The surface this nanobody covers on its target, a cupin domain-containing protein from Actinomycetes, joins an N-terminal strand to a loop near the C-terminus that runs from charged residues into hydrophobic ones. All structures and effects on binding described here are computed, not measured.

Target sequence: MTIVVEFPPGDPGTPPHRHPGPAFGYVLEGEMVFELEGEPPRVLRAGDVFWEPGGDVIHYQDGNHRDDVPVKYTVTMFCDPDKPMLTLVEEDELARRASRRVPA

Starting nanobody: EVQLQESGGGLVQAGGSLRLSCAASGRTDSIFAMGWFRQAPGKEREFVAEIYWEIPATYYADSVKGRFTISRDNAKNTVYLQMNSLKPEDTAVYYCAAALKGDGYFRYWGQGTQVTVSS

Backbone model:
Amino acid sequence: MTIVVEFPPGDPGTPPHRHPGPAFGYVLEGEMVFELEGEPPRVLRAGDVFWEPGGDVIHYQDGNHRDDVPVKYTVTMFCDPDKPMLTLVEEDELARRASRRVPA
Amino acid sequence: EVQLQESGGGLVQAGGSLRLSCAASGRTDSIFAMGWFRQAPGKEREFVAEIYWEIPATYYADSVKGRFTISRDNAKNTVYLQMNSLKPEDTAVYYCAAALKGDGYFRYWGQGTQVTVSS
Repeated sequence: MTIVVEFPPGDPGTPPHRHPGPAFGYVLEGEMVFELEGEPPRVLRAGDVFWEPGGDVIHYQDGNHRDDVPVKYTVTMFCDPDKPMLTLVEEDELARRASRRVPA
Repeated sequence: EVQLQESGGGLVQAGGSLRLSCAASGRTDSIFAMGWFRQAPGKEREFVAEIYWEIPATYYADSVKGRFTISRDNAKNTVYLQMNSLKPEDTAVYYCAAALKGDGYFRYWGQGTQVTVSS
């Protein structure tokens, strides 16, 4: 399943969440902040790719790095289409998992 | 349990527009996400659009991005699909679906509404 995601300038993106399965992405326009639990955040630009394993891994950031242009990217998910594409991570679990984050 | 009722389907010429509605009733206070799916004859059901109740996130299948808009009215427990620039390949039965917090699946489904786009 392939979707197109677009965030306006300055949008921080989706709150910390999980995906039900593996996903591959390709940045079409602008700049994306990409952070997975266990890895430092990265800035991805048009033409860059990313992947995430899904499952238990928390996806912390997916928002727009820029204040002046939108960001646009595709996501191809390998998951049951009858599952929501994300679930949010509750505050108490975020607190318990915080030490697994890697500073920039 | 949640019950979903779609409405707004019909016959429309290519290039035209339709607006689908899906009213939720029952235990609606636990709704986490709602979506639209469609199934054409002889094909598997496919994802169309998805909206989240507590965050401003919407997602669209690549084939409908820019033509379809999903929206919600939380006070009415209703989700809408505005379909513009319709094409014959959009012809299908459109289903509304809901996922509750903790379910991990779109567990509740409507009966479907037929959309037919003639050339």

At the start, binder Tyr59 bridges target Ile3 and Val5 in the strand and Met85 and Leu86 in the loop. Binder Glu50, Tyr52 and Phe106 hydrogen-bond to that loop's backbone. Each variant makes substitutions in the baseline, the best binder so far, and numbering runs sequentially along each chain rather than by an antibody scheme.

## Position 33

What does A33V do in CDR1? It is predicted to be tolerated, and the baseline stays. Alanine has no steady contact, whereas valine reaches target Pro84. Other contacts shift too, and the added hydrophobic touch brings no clear net gain.

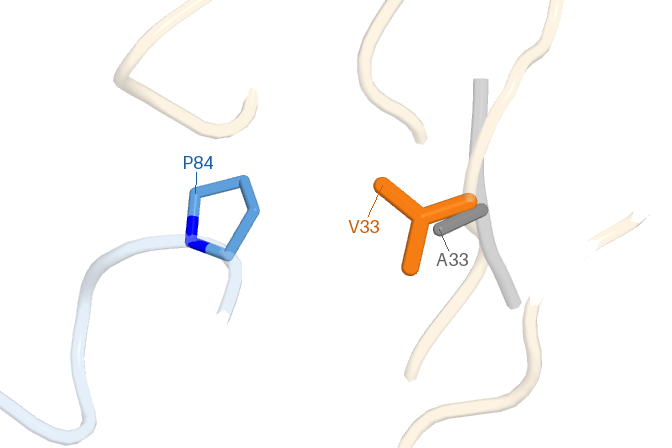
A33V beside target Pro84, with the old side chain gray, the new one orange and target residues blue. Dashes in these pictures mark polar contacts in a single prediction; some don't hold up in repeat predictions, and the text doesn't count them.

## Neighbors in CDR1

What if F32Y accompanies A33V? The pair comes out ahead in the prediction and becomes the baseline. Phe32 lay against target Leu86 and Thr87; Tyr32 keeps Thr87 and joins Val33 on target Pro84. Binder Tyr59 also gains a hydrogen bond to target Thr14. Since A33V alone changes little, the tyrosine appears responsible, by itself or in concert with valine.

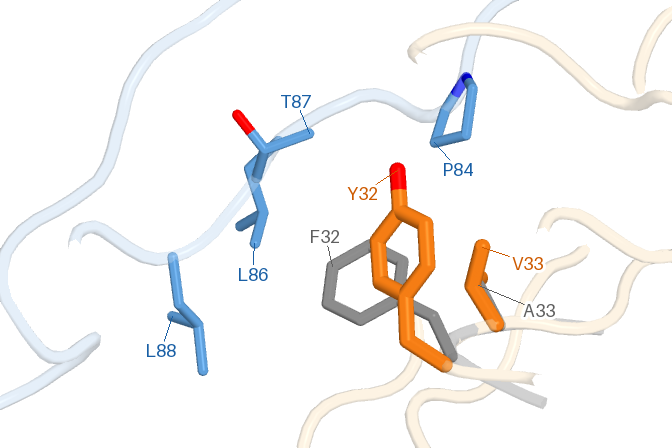
F32Y and A33V with target Pro84, Leu86, Thr87 and Leu88.

## Charges in CDR3

How do G102D and Y105R fare? Predicted binding is stronger, and both are carried forward. Tyr105 only rested against target Lys83. Arg105 adds salt bridges to target Asp80 and Asp82, which plausibly outweigh the nearby lysine's like charge. Binder Tyr32 gains a hydrogen bond to the backbone of target Leu88. Position 102 has no steady contact either way, but neither substitution is tested alone.

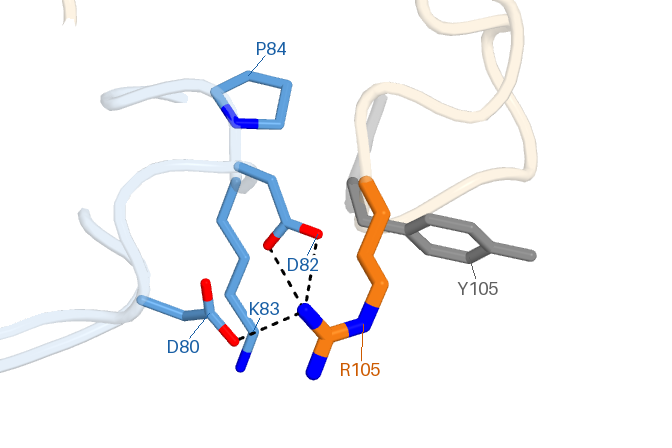
Y105R with target Asp80, Asp82 and Lys83.

## Across the three loops

What follows from Y32L, I55T, Y59F and R105I? The set is predicted to be severely damaging and is dropped. No reliable complex emerges, so only the old contacts offer clues. The binder loses the tyrosine hydroxyls suited to bonding with target Leu88 and Thr14, hydrophobic bulk against Pro15 and Leu88, and the charge facing Asp80 and Asp82. Any of these could matter.

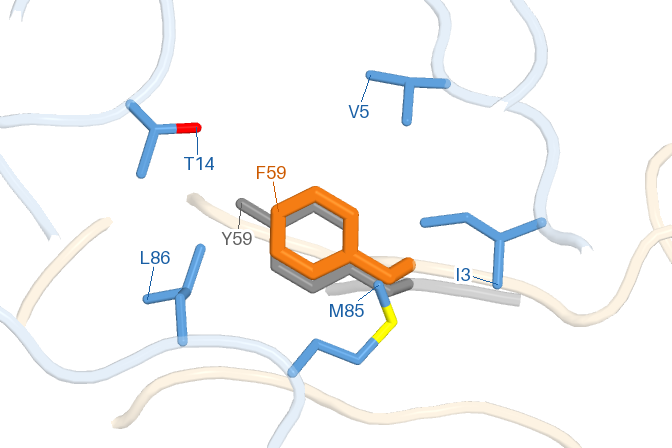
Y59F with target Ile3, Val5, Thr14, Met85 and Leu86.

## Reversing a charge

Where do Y32F, P56D, G104S and R105E leave the design? It scores about level with the baseline, which stays. Glu105 gives up the salt bridges and sits near the like-charged target Asp80, yet still leans on Lys83. Phe32 replaces a hydrogen bond to target Leu88 with packing, while binder positions 56 and 104 remain peripheral. The arginine's salt bridges therefore seem dispensable, at least in this combination.

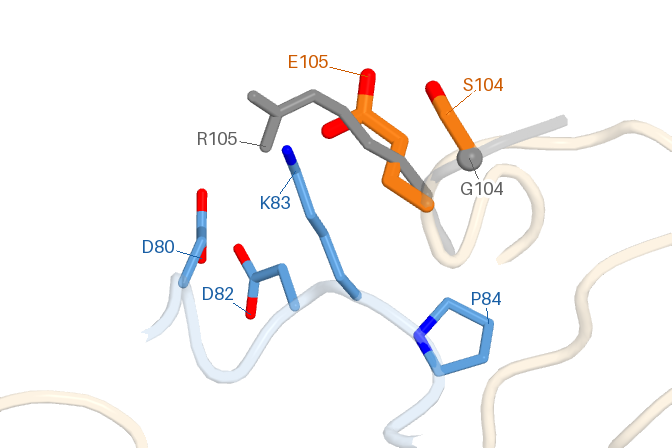
R105E and G104S with target Asp80, Asp82, Lys83 and Pro84.

## Positions 50 and 105

What is the effect of E50K with R105M? Predicted binding is far weaker, and neither is kept. The binder cannot be placed with confidence. Glu50 hydrogen-bonded to the backbone of target Met85, and lysine cannot stand in as an acceptor; methionine cannot form Arg105's salt bridges. The earlier tolerance of R105E casts suspicion on Lys50 without isolating it.

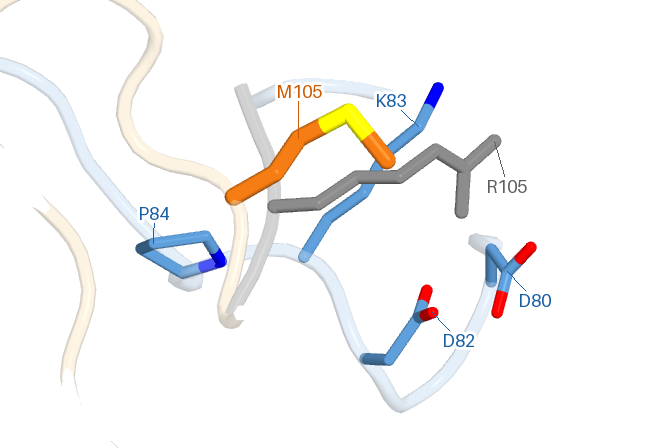
R105M, laid onto the earlier design's pose, with target Asp80, Asp82 and Lys83.

## Position 57

How does A57H in CDR2 compare? It is predicted to be advantageous and joins the baseline. Alanine made no lasting contact, but histidine lies against target Phe7, Asp11 and Gly13 and hydrogen-bonds to Asp11. A ring that both packs and bonds suits this mixed aromatic and polar patch, and the wider interface probably explains the gain.

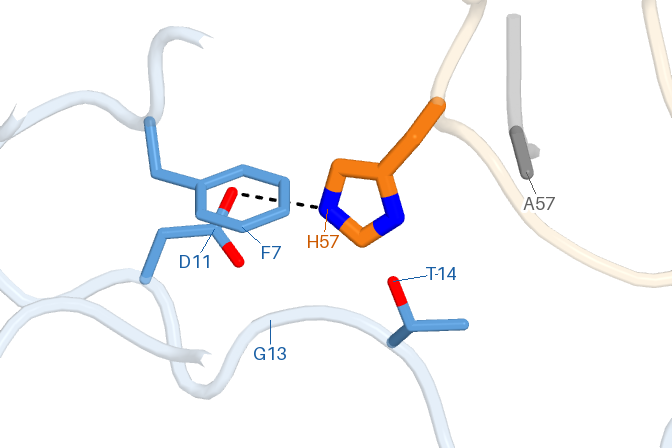
A57H with target Phe7, Asp11, Gly13 and Thr14.

## A pair of leucines

What happens with Y59L and R105L? The variant scores far below the baseline and is set aside. Leu59 retains target Ile3, Met85 and Leu86 but loses Val5 and the hydrogen bond to Thr14. Leu105 touches target Asp82 and Lys83 without arginine's salt bridge to Asp80. Binder His57 also shifts its bonding from target Asp11 to Gly13 and Thr14, so the cost may be spread over several sites.

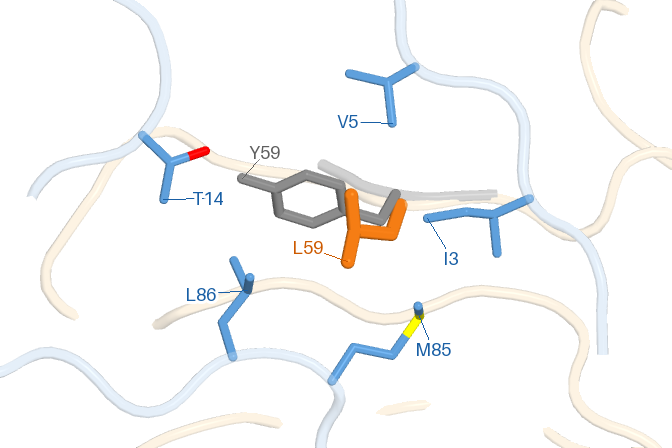
Y59L with target Ile3, Val5, Thr14, Met85 and Leu86.

## Positions 32, 33, 55 and 105

How does the design respond to Y32F, V33F, I55L and R105T? It comes out far behind in the prediction, so the baseline holds. Binder Tyr32 and Val33 both met target Pro84, where a phenylalanine at 33 may be too large. Leu55 reshapes a side chain that met target Pro15 and Leu88, and Thr105 cannot form a salt bridge with target Asp80. Without a dependable model of the complex, the cause stays open.

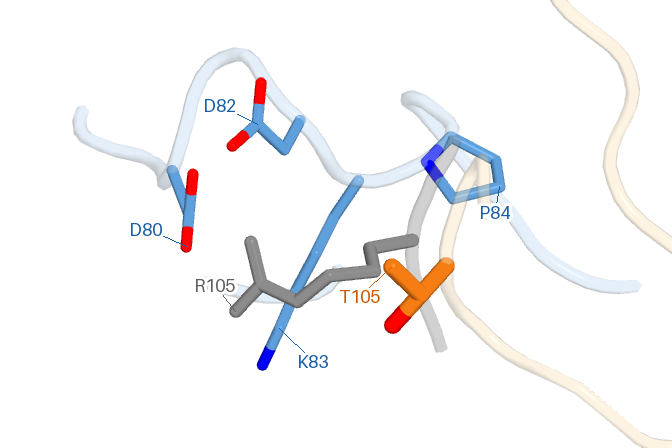
R105T with target Asp80, Asp82 and Lys83.

## Positions 52 and 106

What do Y52R and F106G bring? Predicted binding is much weaker, and both are discarded. Tyr52 held target Met85 and Leu86, while Phe106 covered target Lys83 and Pro84. The binder now docks differently, with Arg52 paired to target Glu91 and Gly106 grazing target Phe7. One or both rings probably help seat the binder on the loop.

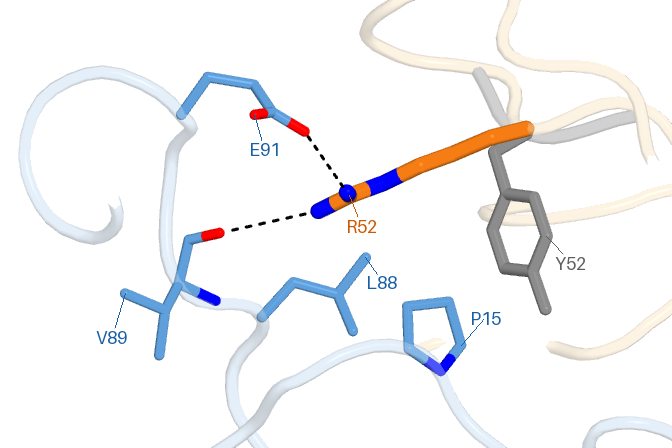
Y52R, with the old binder laid onto the new pose, near target Pro15, Leu88, Val89 and Glu91.

## Acids and a tryptophan

What results from E50D, Y52W, D103E and G104D? This variant scores above the baseline and replaces it. The shorter Asp50 only brushes target Met85, and Trp52 rests on target Leu86; both positions lose their hydrogen bonds to the loop backbone. Binder Ile55 now reaches that leucine too, so better hydrophobic cover may compensate. Position 103 still lacks steady contact, and 104 still skims target Lys83 and Pro84. No single substitution can take the credit.

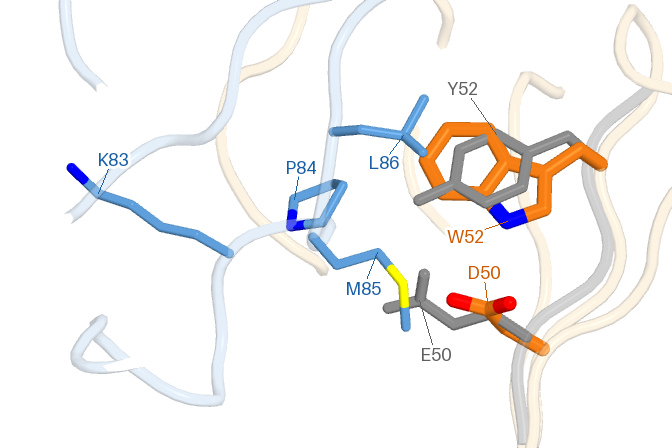
Y52W and E50D with target Lys83, Pro84, Met85 and Leu86.

## Exchanging aromatic rings

How do Y32W and F106Y turn out? They are predicted to be highly damaging and are not retained. Tyr32 touched target Thr87 and bonded to the Leu88 backbone, while Phe106 fitted against target Asp82, Lys83 and Pro84. Larger side chains may crowd either site, though the new arrangement is too uncertain to show this.

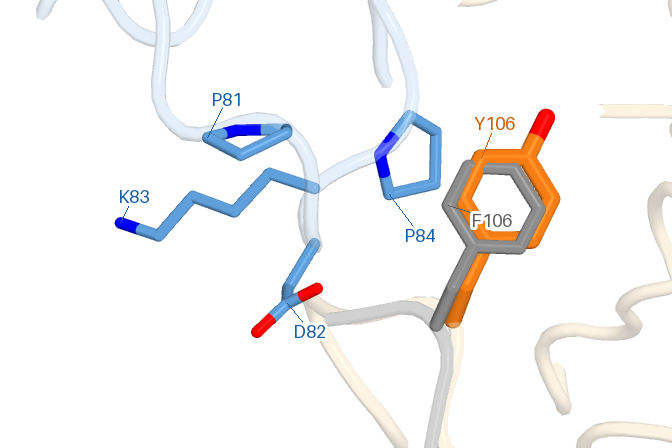
F106Y with target Pro81, Asp82, Lys83 and Pro84.

## Positions 32, 54, 105 and 106

What about Y32F, E54P, R105M and F106M? Together they fall far behind in the prediction, leaving the baseline unchanged. No trustworthy binding mode is found. The substitutions remove the hydrogen bond to target Leu88, the salt bridge to Asp80 and the ring over Pro84. Binder Glu54 hardly met the target, but proline there could distort CDR2.

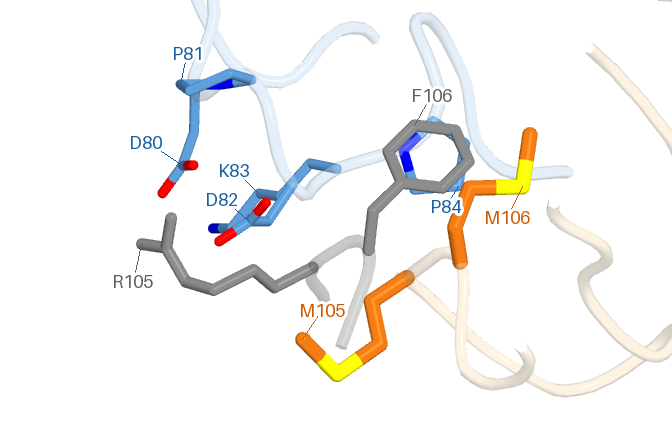
R105M and F106M with target Asp80, Asp82, Lys83 and Pro84.

## Positions 55 and 104

Where does I55Y with D104G land? It scores far below the baseline and is rejected. Ile55 nestled among target Thr14, Leu86 and Leu88, where tyrosine may not fit. Asp104 only skimmed the target, and glycine served there in earlier baselines, although its surroundings have since changed. With no credible complex to inspect, either substitution could be responsible.

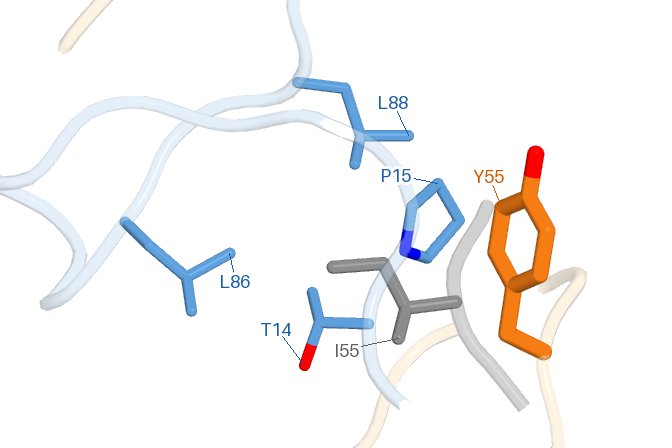
I55Y with target Thr14, Pro15, Leu86 and Leu88.

## A pair of asparagines

What comes of Y59N and R105N? Predicted binding is far weaker, so the baseline stands. The binder's placement is uncertain. Asparagine is probably too short and polar to span target Ile3, Val5, Met85 and Leu86 as Tyr59 did, and at 105 it offers no charge to target Asp80.

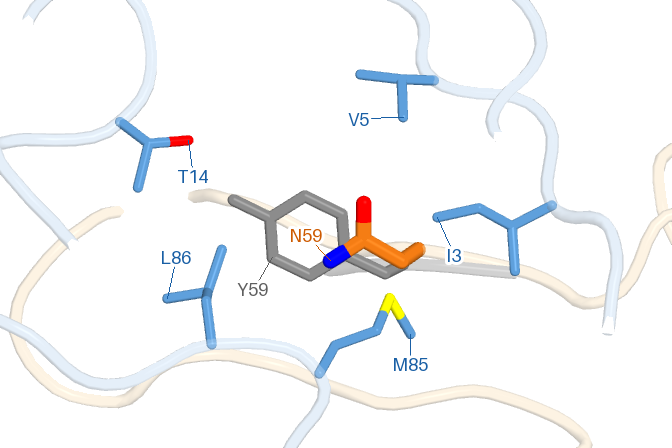
Y59N with target Ile3, Val5, Thr14, Met85 and Leu86.

## Position 104

What does D104Q do alone? It is predicted to be strongly damaging, and aspartate stays. Asp104 makes only glancing contact with target Lys83 and Pro84, yet glutamine leaves no reliably modelled complex. The contacts do not explain this; a change in CDR3's shape or charge balance is one possibility.

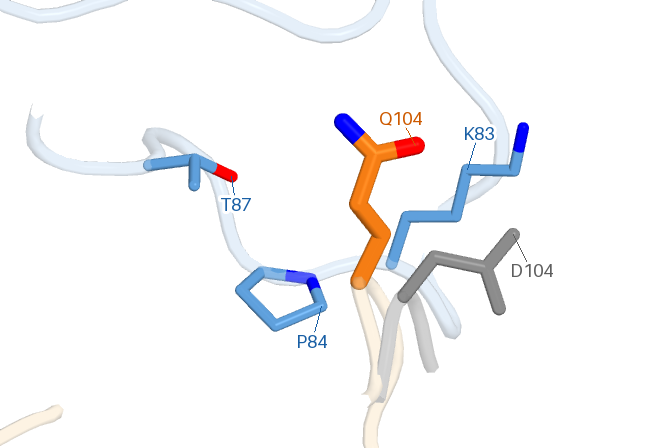
D104Q, laid onto the earlier design's pose, with target Lys83, Pro84 and Thr87.

## The resulting design

The best design carries F32Y, A33V, E50D, Y52W, A57H, G102D, D103E, G104D and Y105R. It scores far above the start, with a confidently predicted interface.

Final nanobody: EVQLQESGGGLVQAGGSLRLSCAASGRTDSIYVMGWFRQAPGKEREFVADIWWEIPHTYYADSVKGRFTISRDNAKNTVYLQMNSLKPEDTAVYYCAAALKDEDRFRYWGQGTQVTVSS

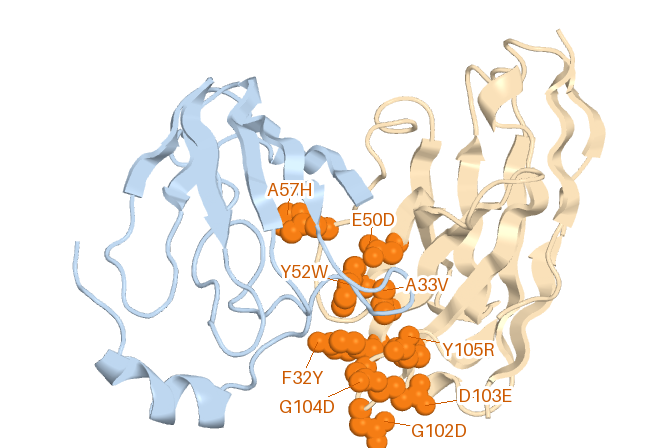
The final complex, with the target pale blue, the binder pale orange and side chains that differ from the start as orange spheres.

The predictions favor a binder that covers the target's Pro84 to Leu88 stretch with aromatic and aliphatic side chains: Tyr32, Val33, Trp52, Ile55 and Phe106. They also favor tyrosine at binder position 59, linking strand to loop, and histidine at 57, reaching target Phe7 and Asp11. Binder Tyr60 and Asp62 pair with the strand's backbone, while Arg45, Lys101 and Arg105 meet target Asp82, Glu90 and Asp80, respectively. Position 105 also tolerates glutamate in one combination.

The clearest thing to avoid is glutamine in place of binder Asp104. The predictions also disfavor variants that replace Tyr59 or Phe106, put a positive charge at 50 or 52, swap Arg105 for an uncharged residue, or introduce Trp32, Phe33 or Tyr55, though each of these is seen only alongside other substitutions.